Client: The target is a bacterial isochorismatase-like domain-containing protein: MQKQLYYRGEKDAGKVRSWKKKLQEVCKRRNAFHLHQAALLVVDMQHYFLDEDSHAFVPSSPAILPNVSRLVQLFRSAGRPVIFTYFAVKEGEEDPIGRWWGRTVYEGTPESGIVQELQPLAGELVLRKPSYSSFHGTVLEEFLKSRDTRNLVVTGVLTNLCCETAAREAFSCGFDVFVPPDATAAFNEEMHLGSLLNLSYGFATPLTTDELLHSA

The starting minibinder is: MTDDERELARLEREFDEAFDRRSAYGKANGLGPNADRDPEYVRHMEELQDYVKLIREARRKLR

A model of the two together, with the target as the first chain:
Amino acid sequence: MQKQLYYRGEKDAGKVRSWKKKLQEVCKRRNAFHLHQAALLVVDMQHYFLDEDSHAFVPSSPAILPNVSRLVQLFRSAGRPVIFTYFAVKEGEEDPIGRWWGRTVYEGTPESGIVQELQPLAGELVLRKPSYSSFHGTVLEEFLKSRDTRNLVVTGVLTNLCCETAAREAFSCGFDVFVPPDATAAFNEEMHLGSLLNLSYGFATPLTTDELLHSA
Amino acid sequence: MTDDERELARLEREFDEAFDRRSAYGKANGLGPNADRDPEYVRHMEELQDYVKLIREARRKLR
């Protein structure tokens, strides 16, 4: 699998329109987005995936960062939850990701840190996860329900791994899920679009960042 | 409302209150990305996890 810089942000607005068209063709359900009942999940926007010198660098991740930041600002200004996750293992903890990929991220290292541009506010929920799942073994589902959440917007990296896992699990928990094509990224376009196609078919509504911003 | 329904509602309310205590503690102590290093913050998160177990059990009783 080759890494690819397939999305450079505003320069590729036409690509986002093309993705949206393909996703709309398979999308079985177009749920309405209601910000007042929504929460934002920001998945693994950490140095391990966003630093150019990291072996796990996601080449298109710098281009989604402004979109994720704008969504974070929207949800904060509306008084709605913003939740951050990061991948890190503790010493002695089971590490299936490390076994599969041959390398891991330990808690407390610079690689495990959420990037400066997306600093969580004091009091916002920040979830460490040693696997792909944002829900397994965490308080996420109960927290979302306690805040009267019906809509979950999933952003971050990687589209086809941690983001897809979160979207599928959120659907199973009963949430209406939204995955912005231009606020998620994978190692290459094929994996990115492939994941979004499957998600749009059975799990989530593909709204762009601009569509979410203007639905408020 | 049945006794089981009242129990679930109580647990959900207590979860909300515990979560607010966690958030207030985090704000009062300026905790950010390294919150997991603060022992009291960890205790707050463990309390929330205990409520999650109780809530899930209570929901099973209503099915």

Consultant: Every structure and binding outcome here is a computed prediction, not a measurement.

Client: With the start as the reference, how does R59W fare?

Consultant: It ranks worse. R59, on the binder's second helix, forms a salt bridge with target E142, though it also lies near the target's positive K145. Tryptophan cannot be placed confidently, but losing that bridge is a plausible cost.

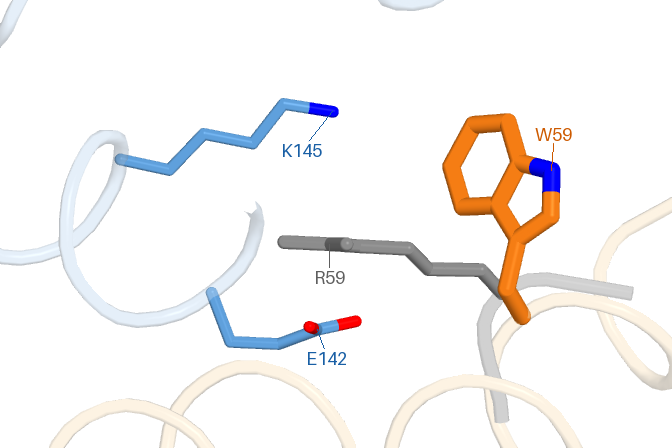
R59W overlaid on the reference pose near target E142 and K145, with the old side chain gray, the new orange and target residues blue. In every panel, a dashed line is a polar contact in that particular model; the text goes by what most predictions agree on, which may be fewer bonds.

Client: What about F19Y?

Consultant: Predicted affinity is lower. F19, on the first helix, rests against target L125 and F143. The added hydroxyl may suit those nonpolar neighbors poorly, though its position is uncertain.

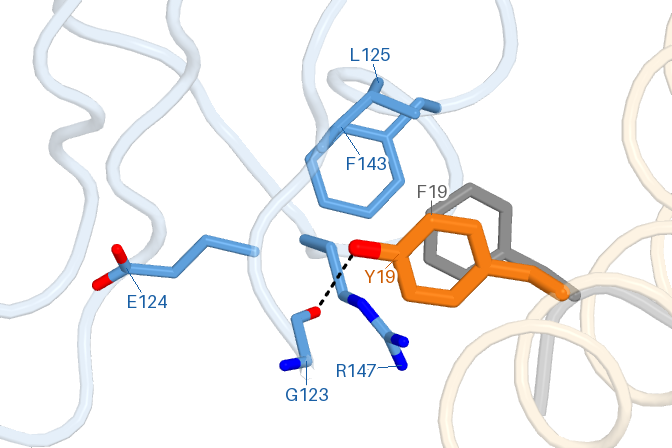
F19Y near target L125, F143 and R147.

Client: And S23L+L48M+R59E?

Consultant: This variant is a poorer predicted binder, with no reliable pose. L48 only grazes target V139, but leucine cannot replace S23's hydrogen bond to the target's G123 backbone, and E59 could repel target E142. Their effects cannot be separated.

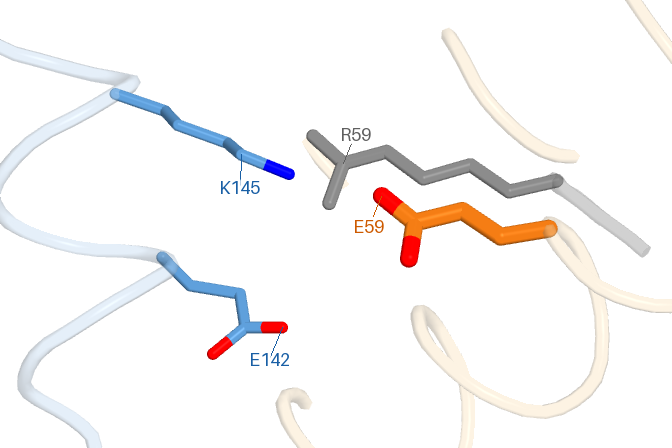
R59E near target E142 and K145.

Client: What does V52H do?

Consultant: It makes binding less likely, by the model. V52, on the second helix, nestles against target V139 and E142. Histidine's placement is unresolved, but it may be too large and polar there.

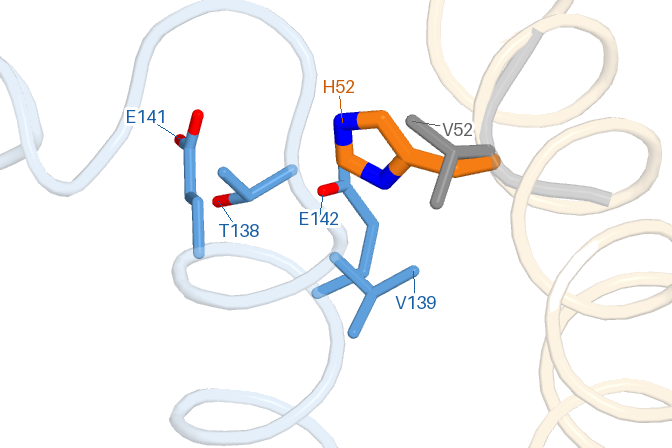
V52H overlaid on the reference pose near target V139 and E142.

Client: How about F15N+L31V+R37F?

Consultant: That ranks worse. F15, on the first helix, lies across target V139, E142, F143 and S146, while binder loop residues L31 and R37 hardly reach the target. Losing F15's ring is the likeliest cause, though the pose is uncertain and the edits come together.

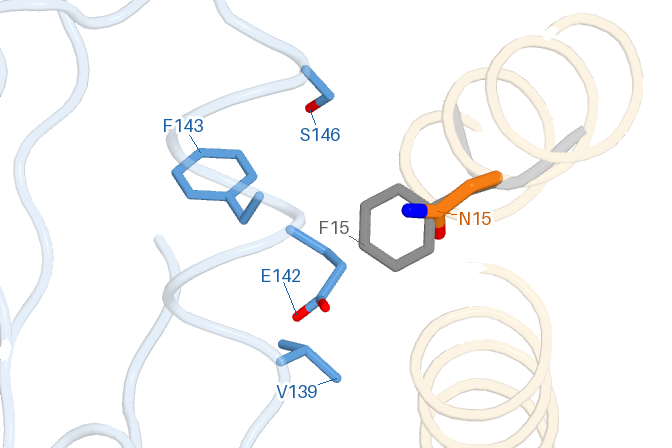
F15N overlaid on the reference pose near target V139, E142, F143 and S146.

Client: And L31I?

Consultant: The ranking is about the same, so the reference stays. L31 only brushes target A122, and a similar side chain may matter little, although isoleucine's position is unclear.

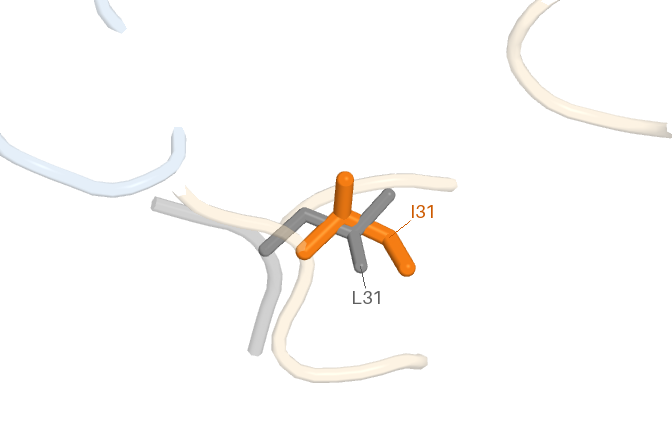
L31I, with no target residue close enough to draw.

Client: What happens with D16A?

Consultant: Predicted affinity is far higher, and this variant becomes the reference. D16, on the first helix, hydrogen-bonds to target S146 and pairs with target R147; alanine scarcely touches either. Elsewhere, binder R56 gains a hydrogen bond to the target's T138 backbone. These contacts do not readily explain so large a gain. Perhaps stripping water from aspartate costs more than its bonds repay.

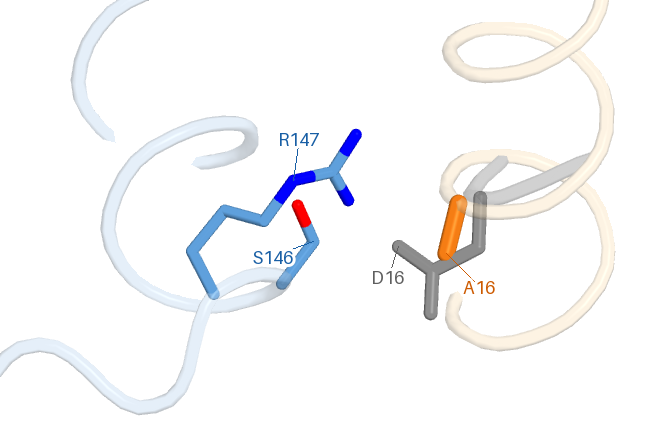
D16A near target S146 and R147.

Client: On that background, what of F15R+L31I+R59I?

Consultant: It ranks far worse and has no dependable pose. L31I alone changes little, so suspicion falls on putting a charge against target V139 and F143, on losing R59's bridge to target E142, or both.

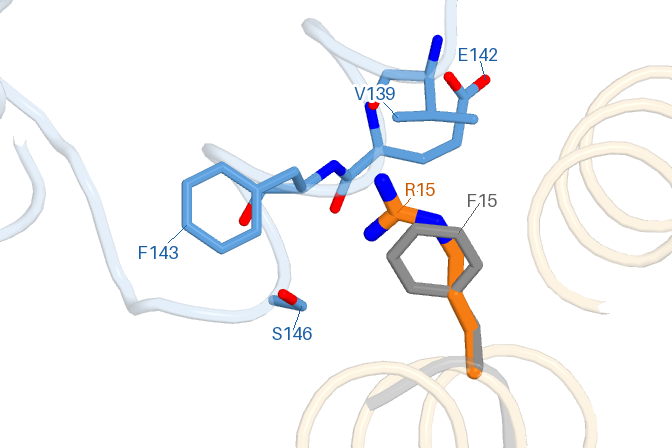
F15R overlaid on the reference pose near target V139, E142, F143 and S146.

Client: And R22L+I55E+R59F?

Consultant: This is a far poorer predicted binder. R22's hydrogen bond to the target's G123 backbone and R59's bridge both vanish, and neither replacement holds a contact. E55 lies against target E142 as isoleucine does, probably adding repulsion. Binder R56 also loses its backbone bond.

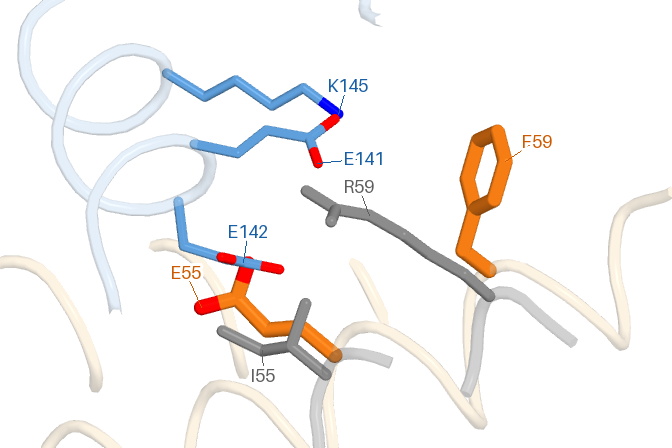
I55E+R59F near target E141, E142 and K145.

Client: How does F19D fare?

Consultant: It ranks far better and is carried forward as the reference. Aspartate gives up target L125 but stays against F143 and forms a salt bridge with R147. Binder L31 gains a backbone-to-backbone hydrogen bond with target G123, and binder D36 bonds to target Y86. Unlike tyrosine, aspartate offers R147 an opposite charge, which may be especially useful with binder D16 gone.

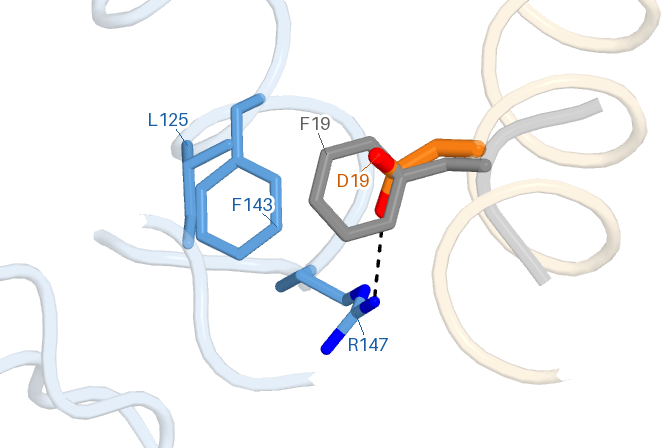
F19D near target L125, F143 and R147.

Client: What about M45Y?

Consultant: Predicted affinity is essentially unchanged, and the edit is not kept. This second-helix position trades target L125 for L127 and V139, while binder Q49 loses its contacts with target G137 and V139. The gains and losses may cancel.

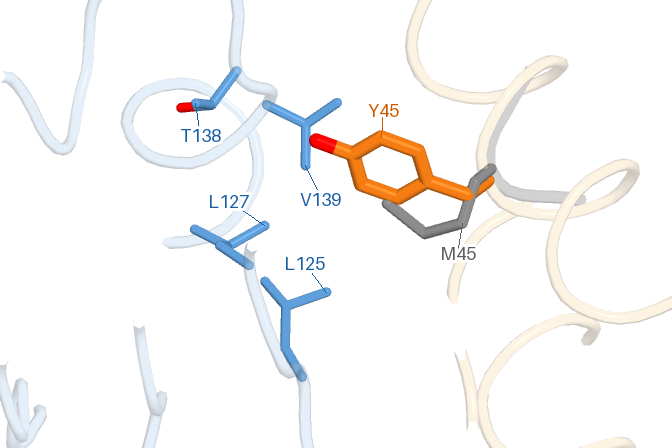
M45Y near target L125, L127 and V139.

Client: And G26S?

Consultant: It ranks about level, so glycine stays. Serine adds a hydrogen bond from the first helix to the target's G123 backbone, but binder L31 loses its own bond there, apparently an even exchange.

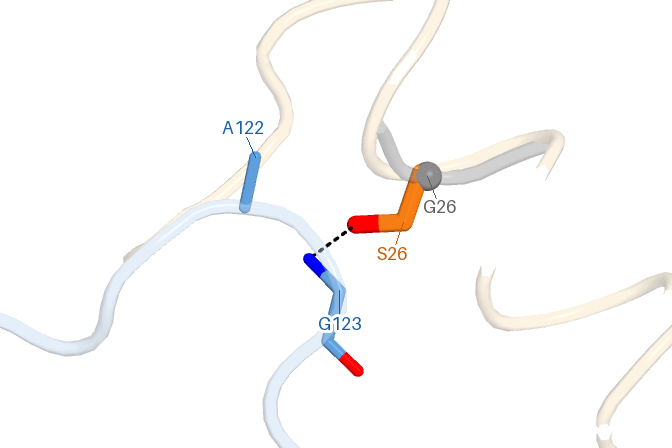
G26S near target A122 and G123.

Client: What does S23Q+G26V+R56L do?

Consultant: By the model, it is far less likely to bind. V26 adds packing against target A122 and G123, but binder positions 23 and 31 lose their bonds to G123. L56 forfeits arginine's bond to target T138 and its bridge to E142. Any of these polar losses could contribute.

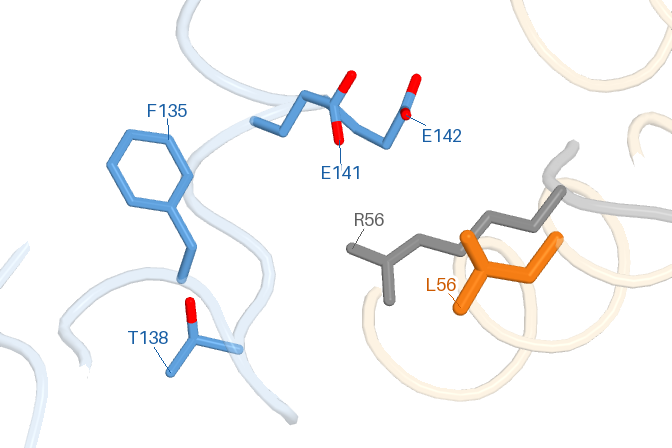
R56L near target T138, E141 and E142.

Client: How about A16D+K27E+Q49L?

Consultant: It ranks worse. The restored D16 touches target S146 without regaining its salt bridge, and position 27 stays peripheral. L49 lies against target T138 and V139 but lacks glutamine's hydrogen bond to the G137 backbone. The unpaired acid and the missing bond are both plausible costs.

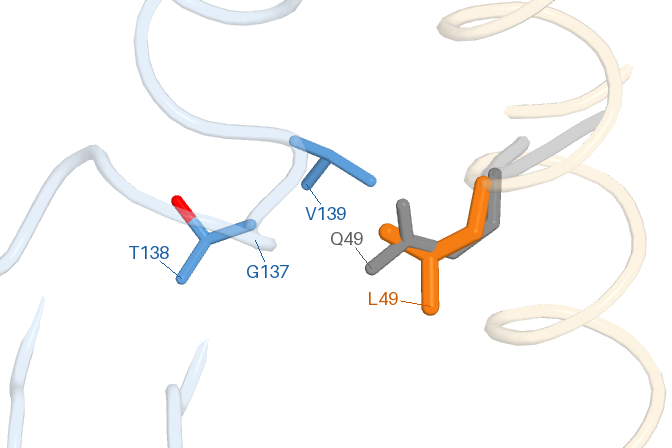
Q49L near target G137, T138 and V139.

Client: And R22Y+K27E+Q49L?

Consultant: Predicted affinity is far lower. In the reference, R22 bonds to the target's G123 backbone and leans on target L125. Replacing both R22 and Q49 could remove an anchor from each helix, but the new pose is too uncertain to tell.

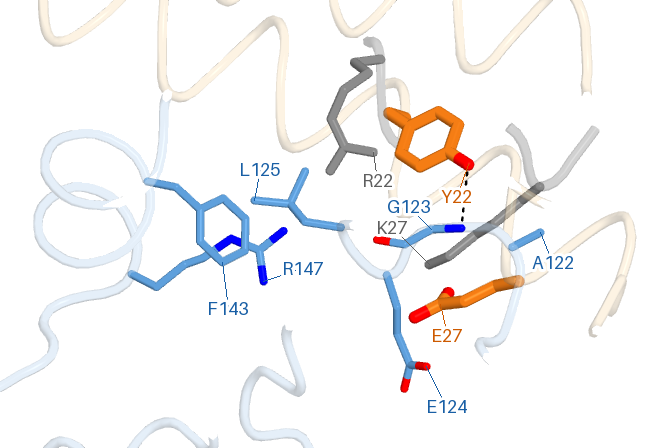
R22Y+K27E near target A122, G123 and L125.

Client: What about A16D+R22K+K27E?

Consultant: It is a much poorer predicted binder, with no trustworthy pose. Lysine keeps R22's charge but may not reproduce its hydrogen bonding to target G123. The restored D16 or the new E27 could also be responsible.

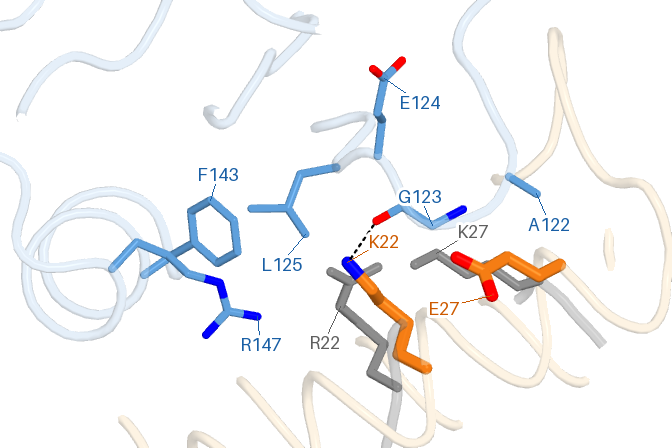
R22K+K27E near target A122, G123 and L125.

Client: And S23E+P33Q+R37A?

Consultant: It ranks better and becomes the reference. E23 gives up serine's hydrogen bond but still touches target G123, and joins binder D19 in pairing with target R147. In the loop, P33 rests on target Q119 and P120, whereas Q33 reaches target Y86, G113, I114 and V126 and hydrogen-bonds to the S112 and I114 backbones. Position 37 holds no steady contact either way, and binder D36 loses its bond to target Y86. E23 and Q33 both look helpful, but neither is tested alone.

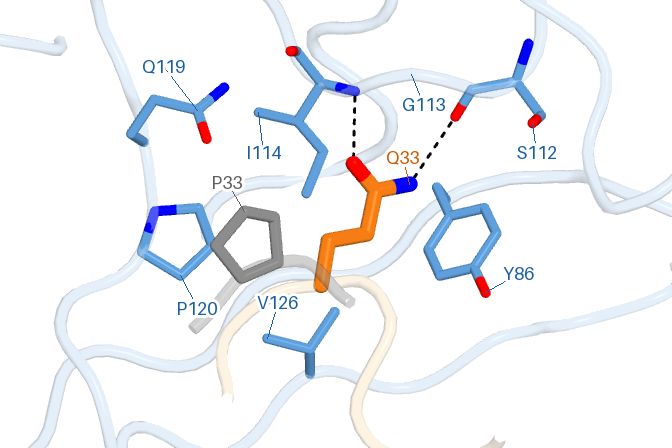
P33Q near target Y86, S112, I114, Q119, P120 and V126.

Client: Which design ranks best overall?

Consultant: That variant, which carries D16A+F19D+S23E+P33Q+R37A and ranks far better than the start: MTDDERELARLEREFAEADDRREAYGKANGLGQNADADPEYVRHMEELQDYVKLIREARRKLR

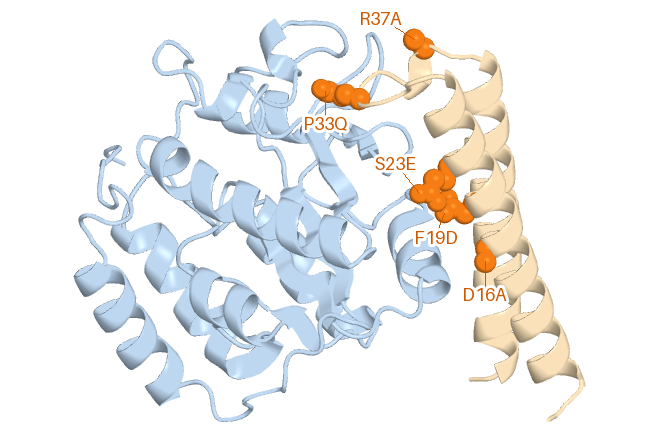
The final complex, with the target pale blue, the binder pale orange and side chains that differ from the start as orange spheres.

Client: So what does this target want from a binder?

Consultant: The predictions favor a nonpolar center flanked by matched charges. Binder F15, V52 and I55 cover the target helix around V139, E142 and F143. Acids at binder positions 19 and 23 pair with target R147, while arginines at 56 and 59 pair with target E142, the latter also reaching E141. At binder position 16, small, neutral alanine is preferred to aspartate.

They also favor hydrogen bonds to the backbone of the target's loops: binder R22 and the L31 backbone to G123, Q33 to S112 and I114, Q49 to G137, and R56 to T138. Much of that support comes from combined edits, so individual contributions are uncertain.

The predictions argue against polar residues at binder position 15, histidine at 52, tyrosine at 19, acids facing target E142, and hydrophobic replacements for the interface arginines. A new contact that displaces an existing one, as with M45Y or G26S, brings no clear predicted gain.